# Mutational study of a minibinder against a hemerythrin-like protein

The target is a hemerythrin-like domain-containing protein from Chitinophagaceae.

Target sequence: MKPQTPIKRHPAIVSFSKDHHFGLLLVWKIRQGLQNAIQADRISHYVLYFFKEDLEKHFKDEEQLLFSKLPAGDPLRKQAEADHQTIYKLIAAIEKAKTDTRLLSQLADALEQHIRFEERELFNHLQNNFSSEDLEITAGRYPTRSETLEEKWKDTFWVIKK

Starting minibinder: MSRRKLSEEERKFLEKLRELLEEARRAKAEFEAKYGSPDFGVDMFIYFLLFLISGEIPRENVAKSYKWLKEDIEEYFPDVAERFERIVRGE

In silico complex, binder last:
């Protein structure tokens, strides 16, 4: 069920939400490539590049800075951690089978569902369960990202150049 | 003369997309001011419009590309989504 009214984000959470935009952009790029019948290994190379250069750190920071603040038995923490493990396994599978379009589709679906779970459920849960002081400490430890990953990638398979 | 008619239709299509782009940018700014964070739906939609306007996504591929964005833009900006869909239908 989708929220009808946006929830104002705490500054400590905003930076993580901004990173999610690049993750959902990756999902869109994968789907563009698949629907346009781009050779799967081209898509897989970008996925592996994006994981290594961006997504892996984002996941580790969430685990260390956000999930760790919830009790280990917290159901939403457990779901977030399980989603990360599913995605790690899919990345490893893609690395071994770069031509497998089903793995790419599965990754896109898993990543999208995970990001939406965090935005719609987990982050609200965090904001409701931690003081502003606790969250402000987290904000000071999570660096603002200035990323130019797309400018460094040459094979823009998700668009057609004129 | 059919080539000029198609070019005229393409010109009008692009002009409507550029007007919608400015509307989407305004909506994005208003959302960020109110909620303190950007909305993915409108951000992704703006990127999509830019690719469509530049020709990097051909018009014949619009439906396939838009289907992945539709729910995201509709969540908080249904009027933007509806206007886009009317433009694509030639309305």
């Amino acid at each position: 069920m989708k929220p009808q009214t946006p929830i104002k984000r705490h500054p400590a959470i905003v930076s993580f939400s901004k990173d999610h935009h690049f993750g959902l952009l990756l999902v869109w790029k994968i789907r563009q490539g698949l629907q346009n019948a781009i050779q799967a290994d081209r898509i897989s190379h970008y996925v592996l590049y994006f994981f290594k250069e961006d997504l892996e750190k984002h996941f580790k920071d969430e685990e260390q800075l956000l999930f760790s603040k919830l009790p280990a038995g917290d159901p939403l923490r457990k779901q977030a951690e399980a989603d990360h493990q599913t995605i790690y396994k899919l990345i490893a599978a893609i690395e071994k089978a770069k031509t497998d379009t089903r793995l790419l589709s599965q990754l896109a679906d898993a990543l999208e569902q995970h990001i939406r779970f965090e935005e719609r459920e987990l982050f609200n849960h965090l904001q409701n369960n931690f003081s502003s002081e606790d969250l402000e400490i987290t904000a000071g430890r999570y660096p603002t990202r200035s990323e130019t990953l797309e400018e460094k990638w040459k094979d823009t398979f998700w668009v057609i150049k004129k | 003369m059919s080539r000029r008619k198609l070019s005229e239709e393409e010109r009008k299509f692009l002009e409507k997309l550029r007007e919608l782009l400015e509307e989407a940018r305004r909506a994005k700014a208003e959302f960020e001011a109110k909620y303190g964070s950007p909305d993915f739906g409108v951000d992704m939609f703006i990127y999509f419009l830019l690719f469509l306007i530049s020709g990097e996504i051909p018009r014949e591929n619009v439906a396939k590309s838009y289907k992945w964005l539709k729910e995201d833009i509709e969540e908080y900006f249904p009027d933007v989504a509806e206007r886009f869909e009317r433009i694509v239908r030639g309305e």

All structures and binding changes described here are computed predictions, not laboratory measurements.

Trial 1. With G36->V and E56->I, the design is expected to be a much weaker binder than the parent sequence (the best design so far, here the starting one). Both positions lie in loops: G36 grazes target V14, while E56 rests against target V159 and forms a backbone hydrogen bond with I160. The variant cannot be placed reliably, and neither mutation can be singled out.

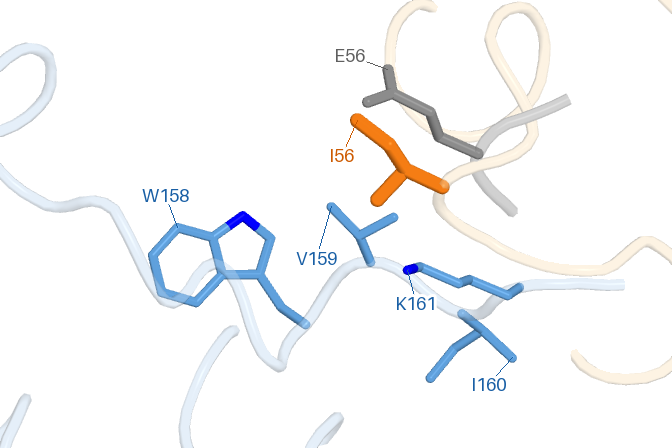
E56->I near target V159 and I160, with the old side chain in gray, the new one in orange and target residues in blue. Only one of the repeated predictions is pictured each time, with dashes for its possible hydrogen bonds; a bond that most other predictions lack is treated as absent in the text.

Trial 2. Y35->R, in helix 1, is expected to give a much weaker binder. The tyrosine lies against target P6, its backbone hydrogen-bonded to target R9. No dependable complex emerges with arginine, perhaps because a flexible, charged chain replaces the ring's contact with proline poorly.

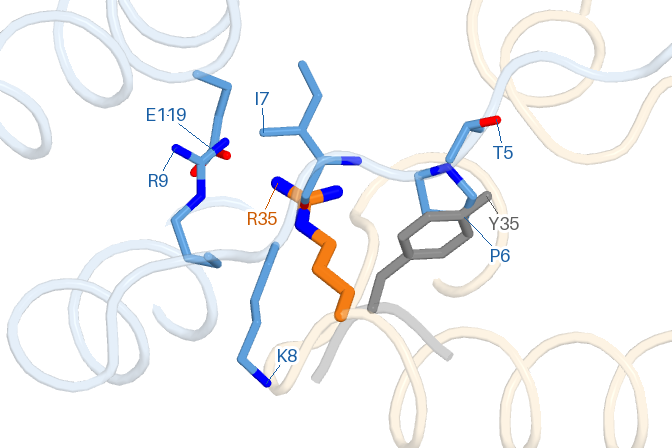
Y35->R beside target P6, I7, K8 and R9.

Trial 3. F40->P and N61->Y together are expected to make a stronger binder. In helix 2, P40 gives up phenylalanine's contact with target L24 and backbone hydrogen bond to H21, but nestles against H20, H21 and E119. In helix 3, Y61 lies against target I160, which asparagine only brushed. Proline suits a helix's first turn and tyrosine offers more surface, so either could help. Both enter the parent sequence.

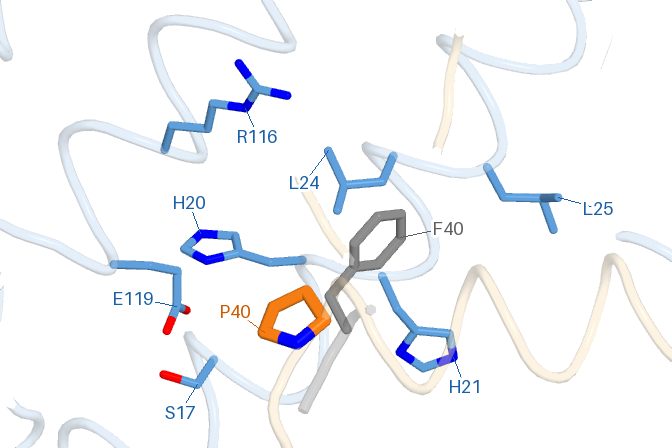
F40->P among target H20, H21, L24 and E119.

Trial 4. A weaker binder is expected from P40->V with D43->E. Valine keeps proline's target contacts and adds L24, and E43, also in helix 2, gains a hydrogen bond to target H21. Binder Y35 loses touch with target I7, but the contacts do not clearly explain the decline.

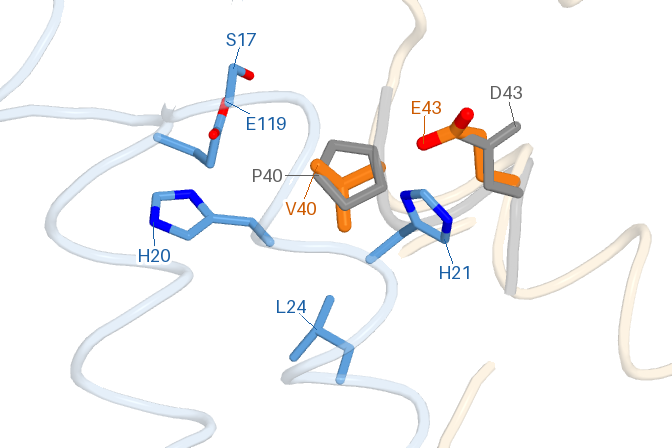
P40->V and D43->E near target H20, H21, L24 and E119.

Trial 5. The variant carrying S2->D and K64->L is expected to be a much weaker binder. S2, near the N-terminus, has no lasting target contact, whereas K64 in helix 3 touches target Q35 and shares a backbone hydrogen bond with it. Leucine may suit that polar neighbor poorly, but the variant's placement is too uncertain to tell.

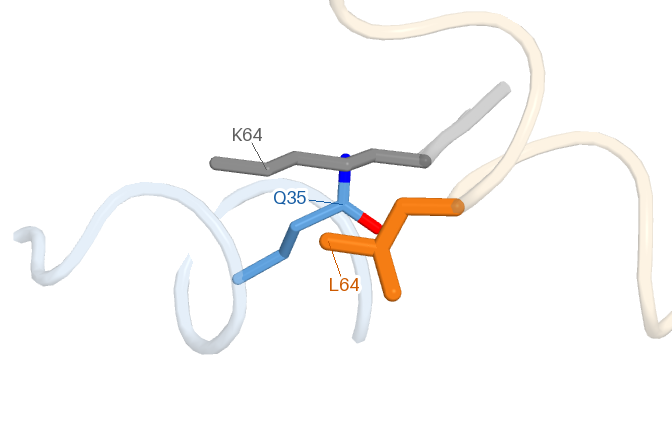
K64->L next to target Q35.

Trial 6. Combining E56->M and Y76->M is expected to yield a weaker binder. M56 preserves glutamate's contacts with target V159 and I160. M76, in helix 3, loses tyrosine's contact with target P6 and its hydrogen bond to the Q4 backbone. This makes position 76 the likelier cause, though it is not tested alone.

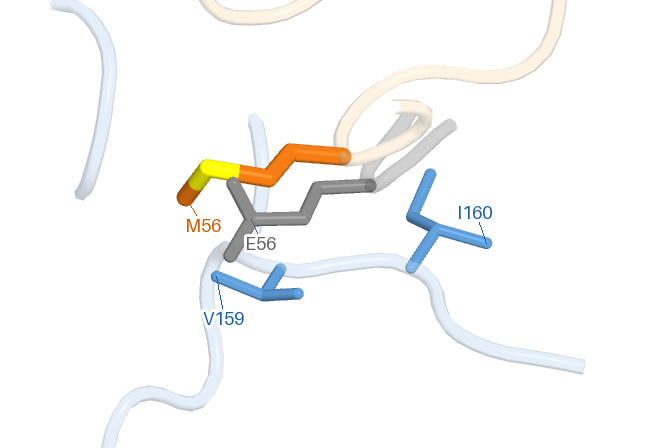
E56->M beside target V159 and I160.

Trial 7. R3->Y with F31->I is expected to produce a much weaker binder. R3, in the N-terminal loop, makes no persistent target contact, while F31 in helix 1 leans on target P6. No reliable arrangement is found for the variant; losing an aromatic face against the proline is one possible reason.

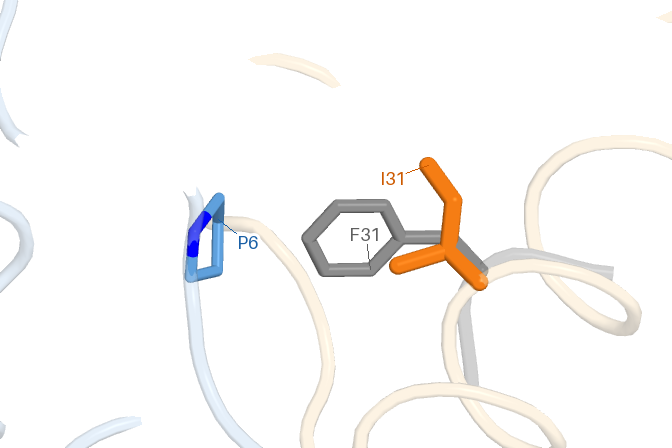
F31->I next to target P6.

Trial 8. After Y35->N and Y76->E, the design is expected to be a much weaker binder. Both tyrosines contact target P6, and Y35 also reaches I7. The resulting complex is uncertain, but the outcome fits the earlier replacements at both positions and suggests that this segment prefers rings to smaller polar groups.

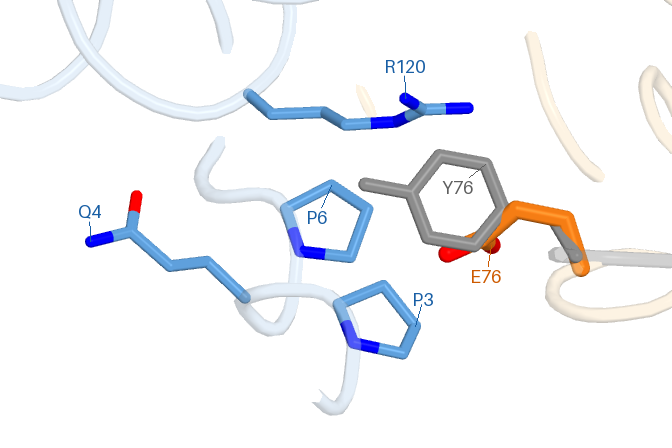
Y76->E near target P3, Q4, P6 and R120, with the variant superimposed on the parent's pose.

Trial 9. A much weaker binder is also expected from M44->Y and K67->H. M44 in helix 2 fits against target L24, L25 and W28, while K67 in helix 3 only skims target Q35. A rigid ring might crowd the methionine's site, although no trustworthy model of the variant is available to show this.

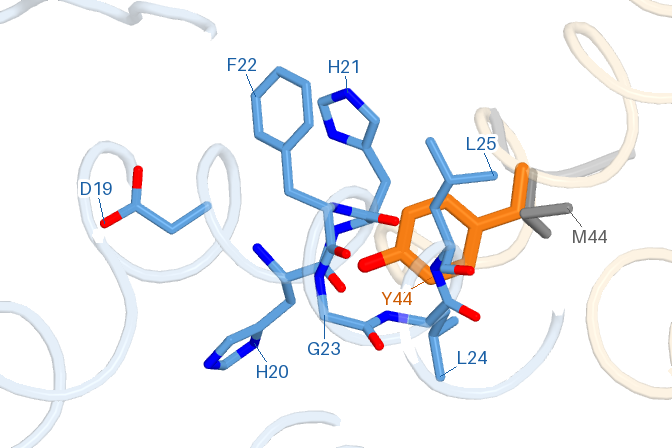
M44->Y near target H21, L24 and L25, with the variant superimposed on the parent's pose.

Trial 10. M44->A alone is expected to make a much weaker binder. Alanine touches only target H21, abandoning L24, L25 and W28. The binder shifts, and its Y35 loses the backbone hydrogen bond to target R9. Methionine's long, nonpolar chain probably helps hold it in register.

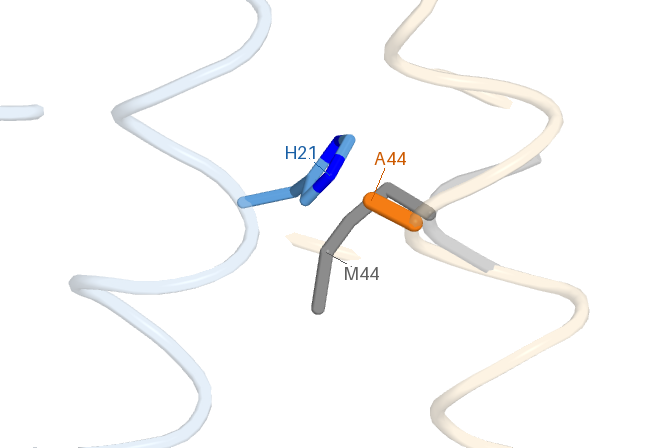
M44->A near target H21, with the parent superimposed on the variant's pose.

Trial 11. With F51->M in helix 2, the design is expected to be a stronger binder. Methionine retains contact with target W28 and releases V159. Meanwhile binder F48 reaches W28, and binder Y47 gains a hydrogen bond to target E150. The more flexible side chain may let these neighbors settle against the target. The parent sequence takes on M51.

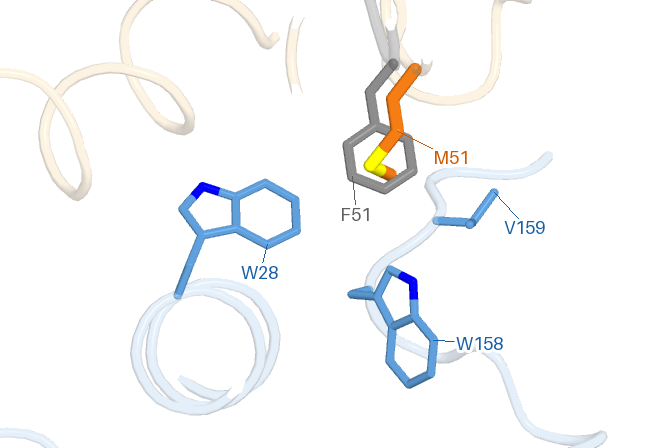
F51->M near target W28, W158 and V159.

Trial 12. W68->F and D72->H, both in helix 3, are expected to give a stronger binder. F68 keeps target W28 and trades R31 and Q35 for V27 and E112. D72 formed a salt bridge with target R116 but sat near the like-charged E112; histidine instead hydrogen-bonds to E112 and touches L24. Relief of repulsion and a better ring fit could both contribute, and the pair is carried forward.

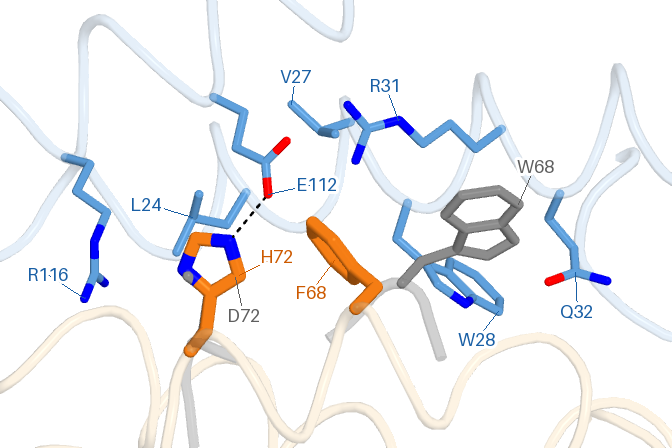
W68->F and D72->H among target L24, V27, W28, R31, E112 and R116.

Trial 13. F13->Y together with M44->A is expected to make a weaker binder. Position 13, in helix 1, stays clear of the target with either ring. A44 retains target L25 but loses L24. The penalty is milder than in trial 10, though the parent sequence differs too, so Y13 cannot be credited.

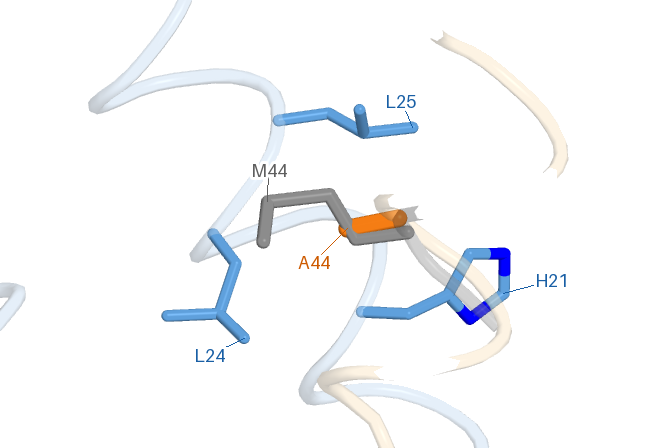
M44->A near target H21, L24 and L25.

Trial 14. The pairing of M44->H and Y47->I in helix 2 is expected to be a much weaker binder. H44 keeps target L25 and exchanges L24 for W28. I47 still meets target L25 but, lacking a hydroxyl, cannot hydrogen-bond to E150. Either that loss or a polar ring among nonpolar residues could be responsible.

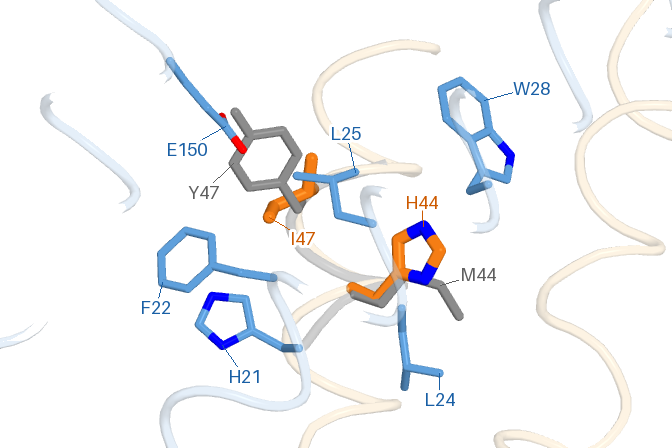
M44->H and Y47->I near target L24, L25, W28 and E150.

Trial 15. D43->M with V62->A is expected to leave binding about the same. Methionine maintains contact with target H21 and adds K18, while position 62 in helix 3 has no regular target partner before or after. Position 43 apparently need not be acidic. The parent sequence is retained.

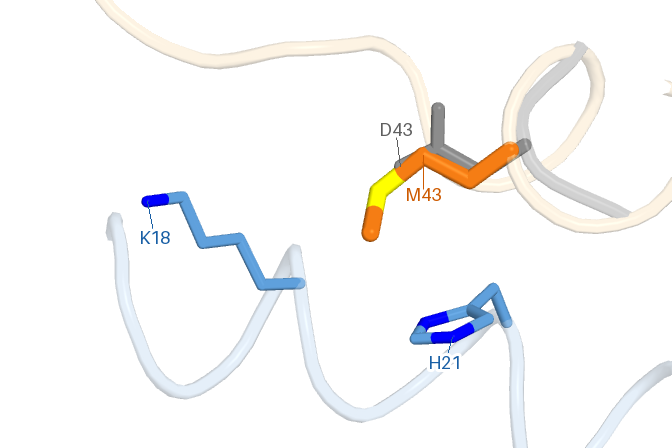
D43->M beside target K18 and H21.

Trial 16. Y47->L and H72->V are expected to result in a much weaker binder. L47 only grazes target H21 and L25, and V72 scarcely reaches target L24. The hydrogen bonds to target E150 and E112 both disappear, suggesting that these positions need reach and a polar group, although their effects are not separated.

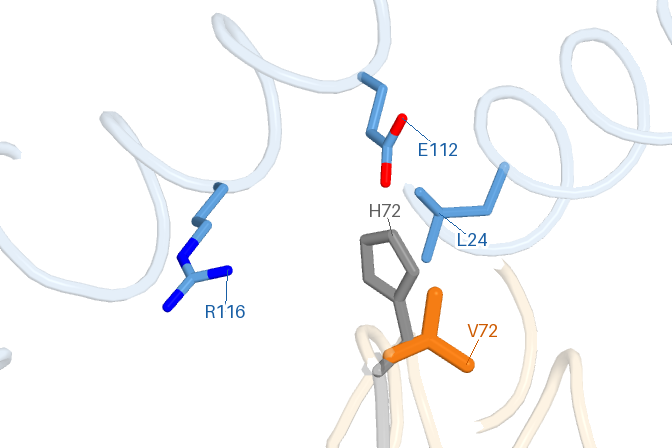
H72->V near target L24, E112 and R116.

The best design overall comes from trial 12. It carries F40->P, F51->M, N61->Y, W68->F and D72->H, has a confidently modelled interface, and is expected to be a much stronger binder than the starting design.

Final sequence: MSRRKLSEEERKFLEKLRELLEEARRAKAEFEAKYGSPDPGVDMFIYFLLMLISGEIPREYVAKSYKFLKEHIEEYFPDVAERFERIVRGE

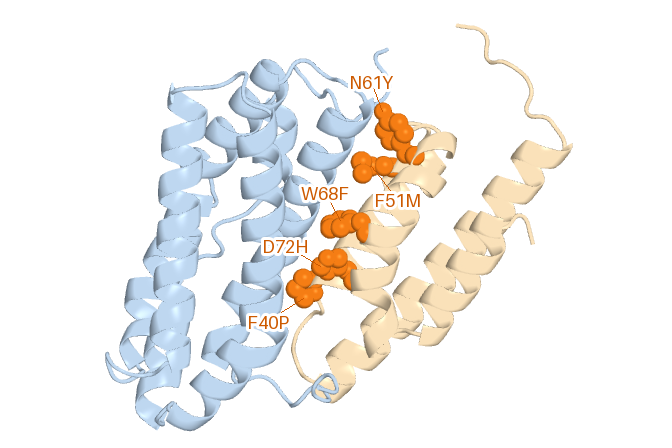
The final complex, with the target in pale blue, the binder in pale orange and side chains that differ from the start as orange spheres.

The predictions favor a binder that covers target L24, L25, V27 and W28 with nonpolar side chains: methionine at 44 and 51, and phenylalanine at 48 and 68. They also favor aromatic rings at binder positions 31, 35 and 76 around target P6, and proline at 40 against target H20 and H21. Rings that can hydrogen-bond suit the polar margins, with binder Y47 meeting target E150, Y61 meeting N36, and H72 meeting E112. Many of these preferences rest on paired mutations; those at 35, 44 and 51 have direct support from single changes.

The predictions argue against shrinking M44 or replacing it with a ring, removing the aromatics around target P6, placing branched aliphatic residues at 47 or 72, and keeping an acid at 72 beside target E112.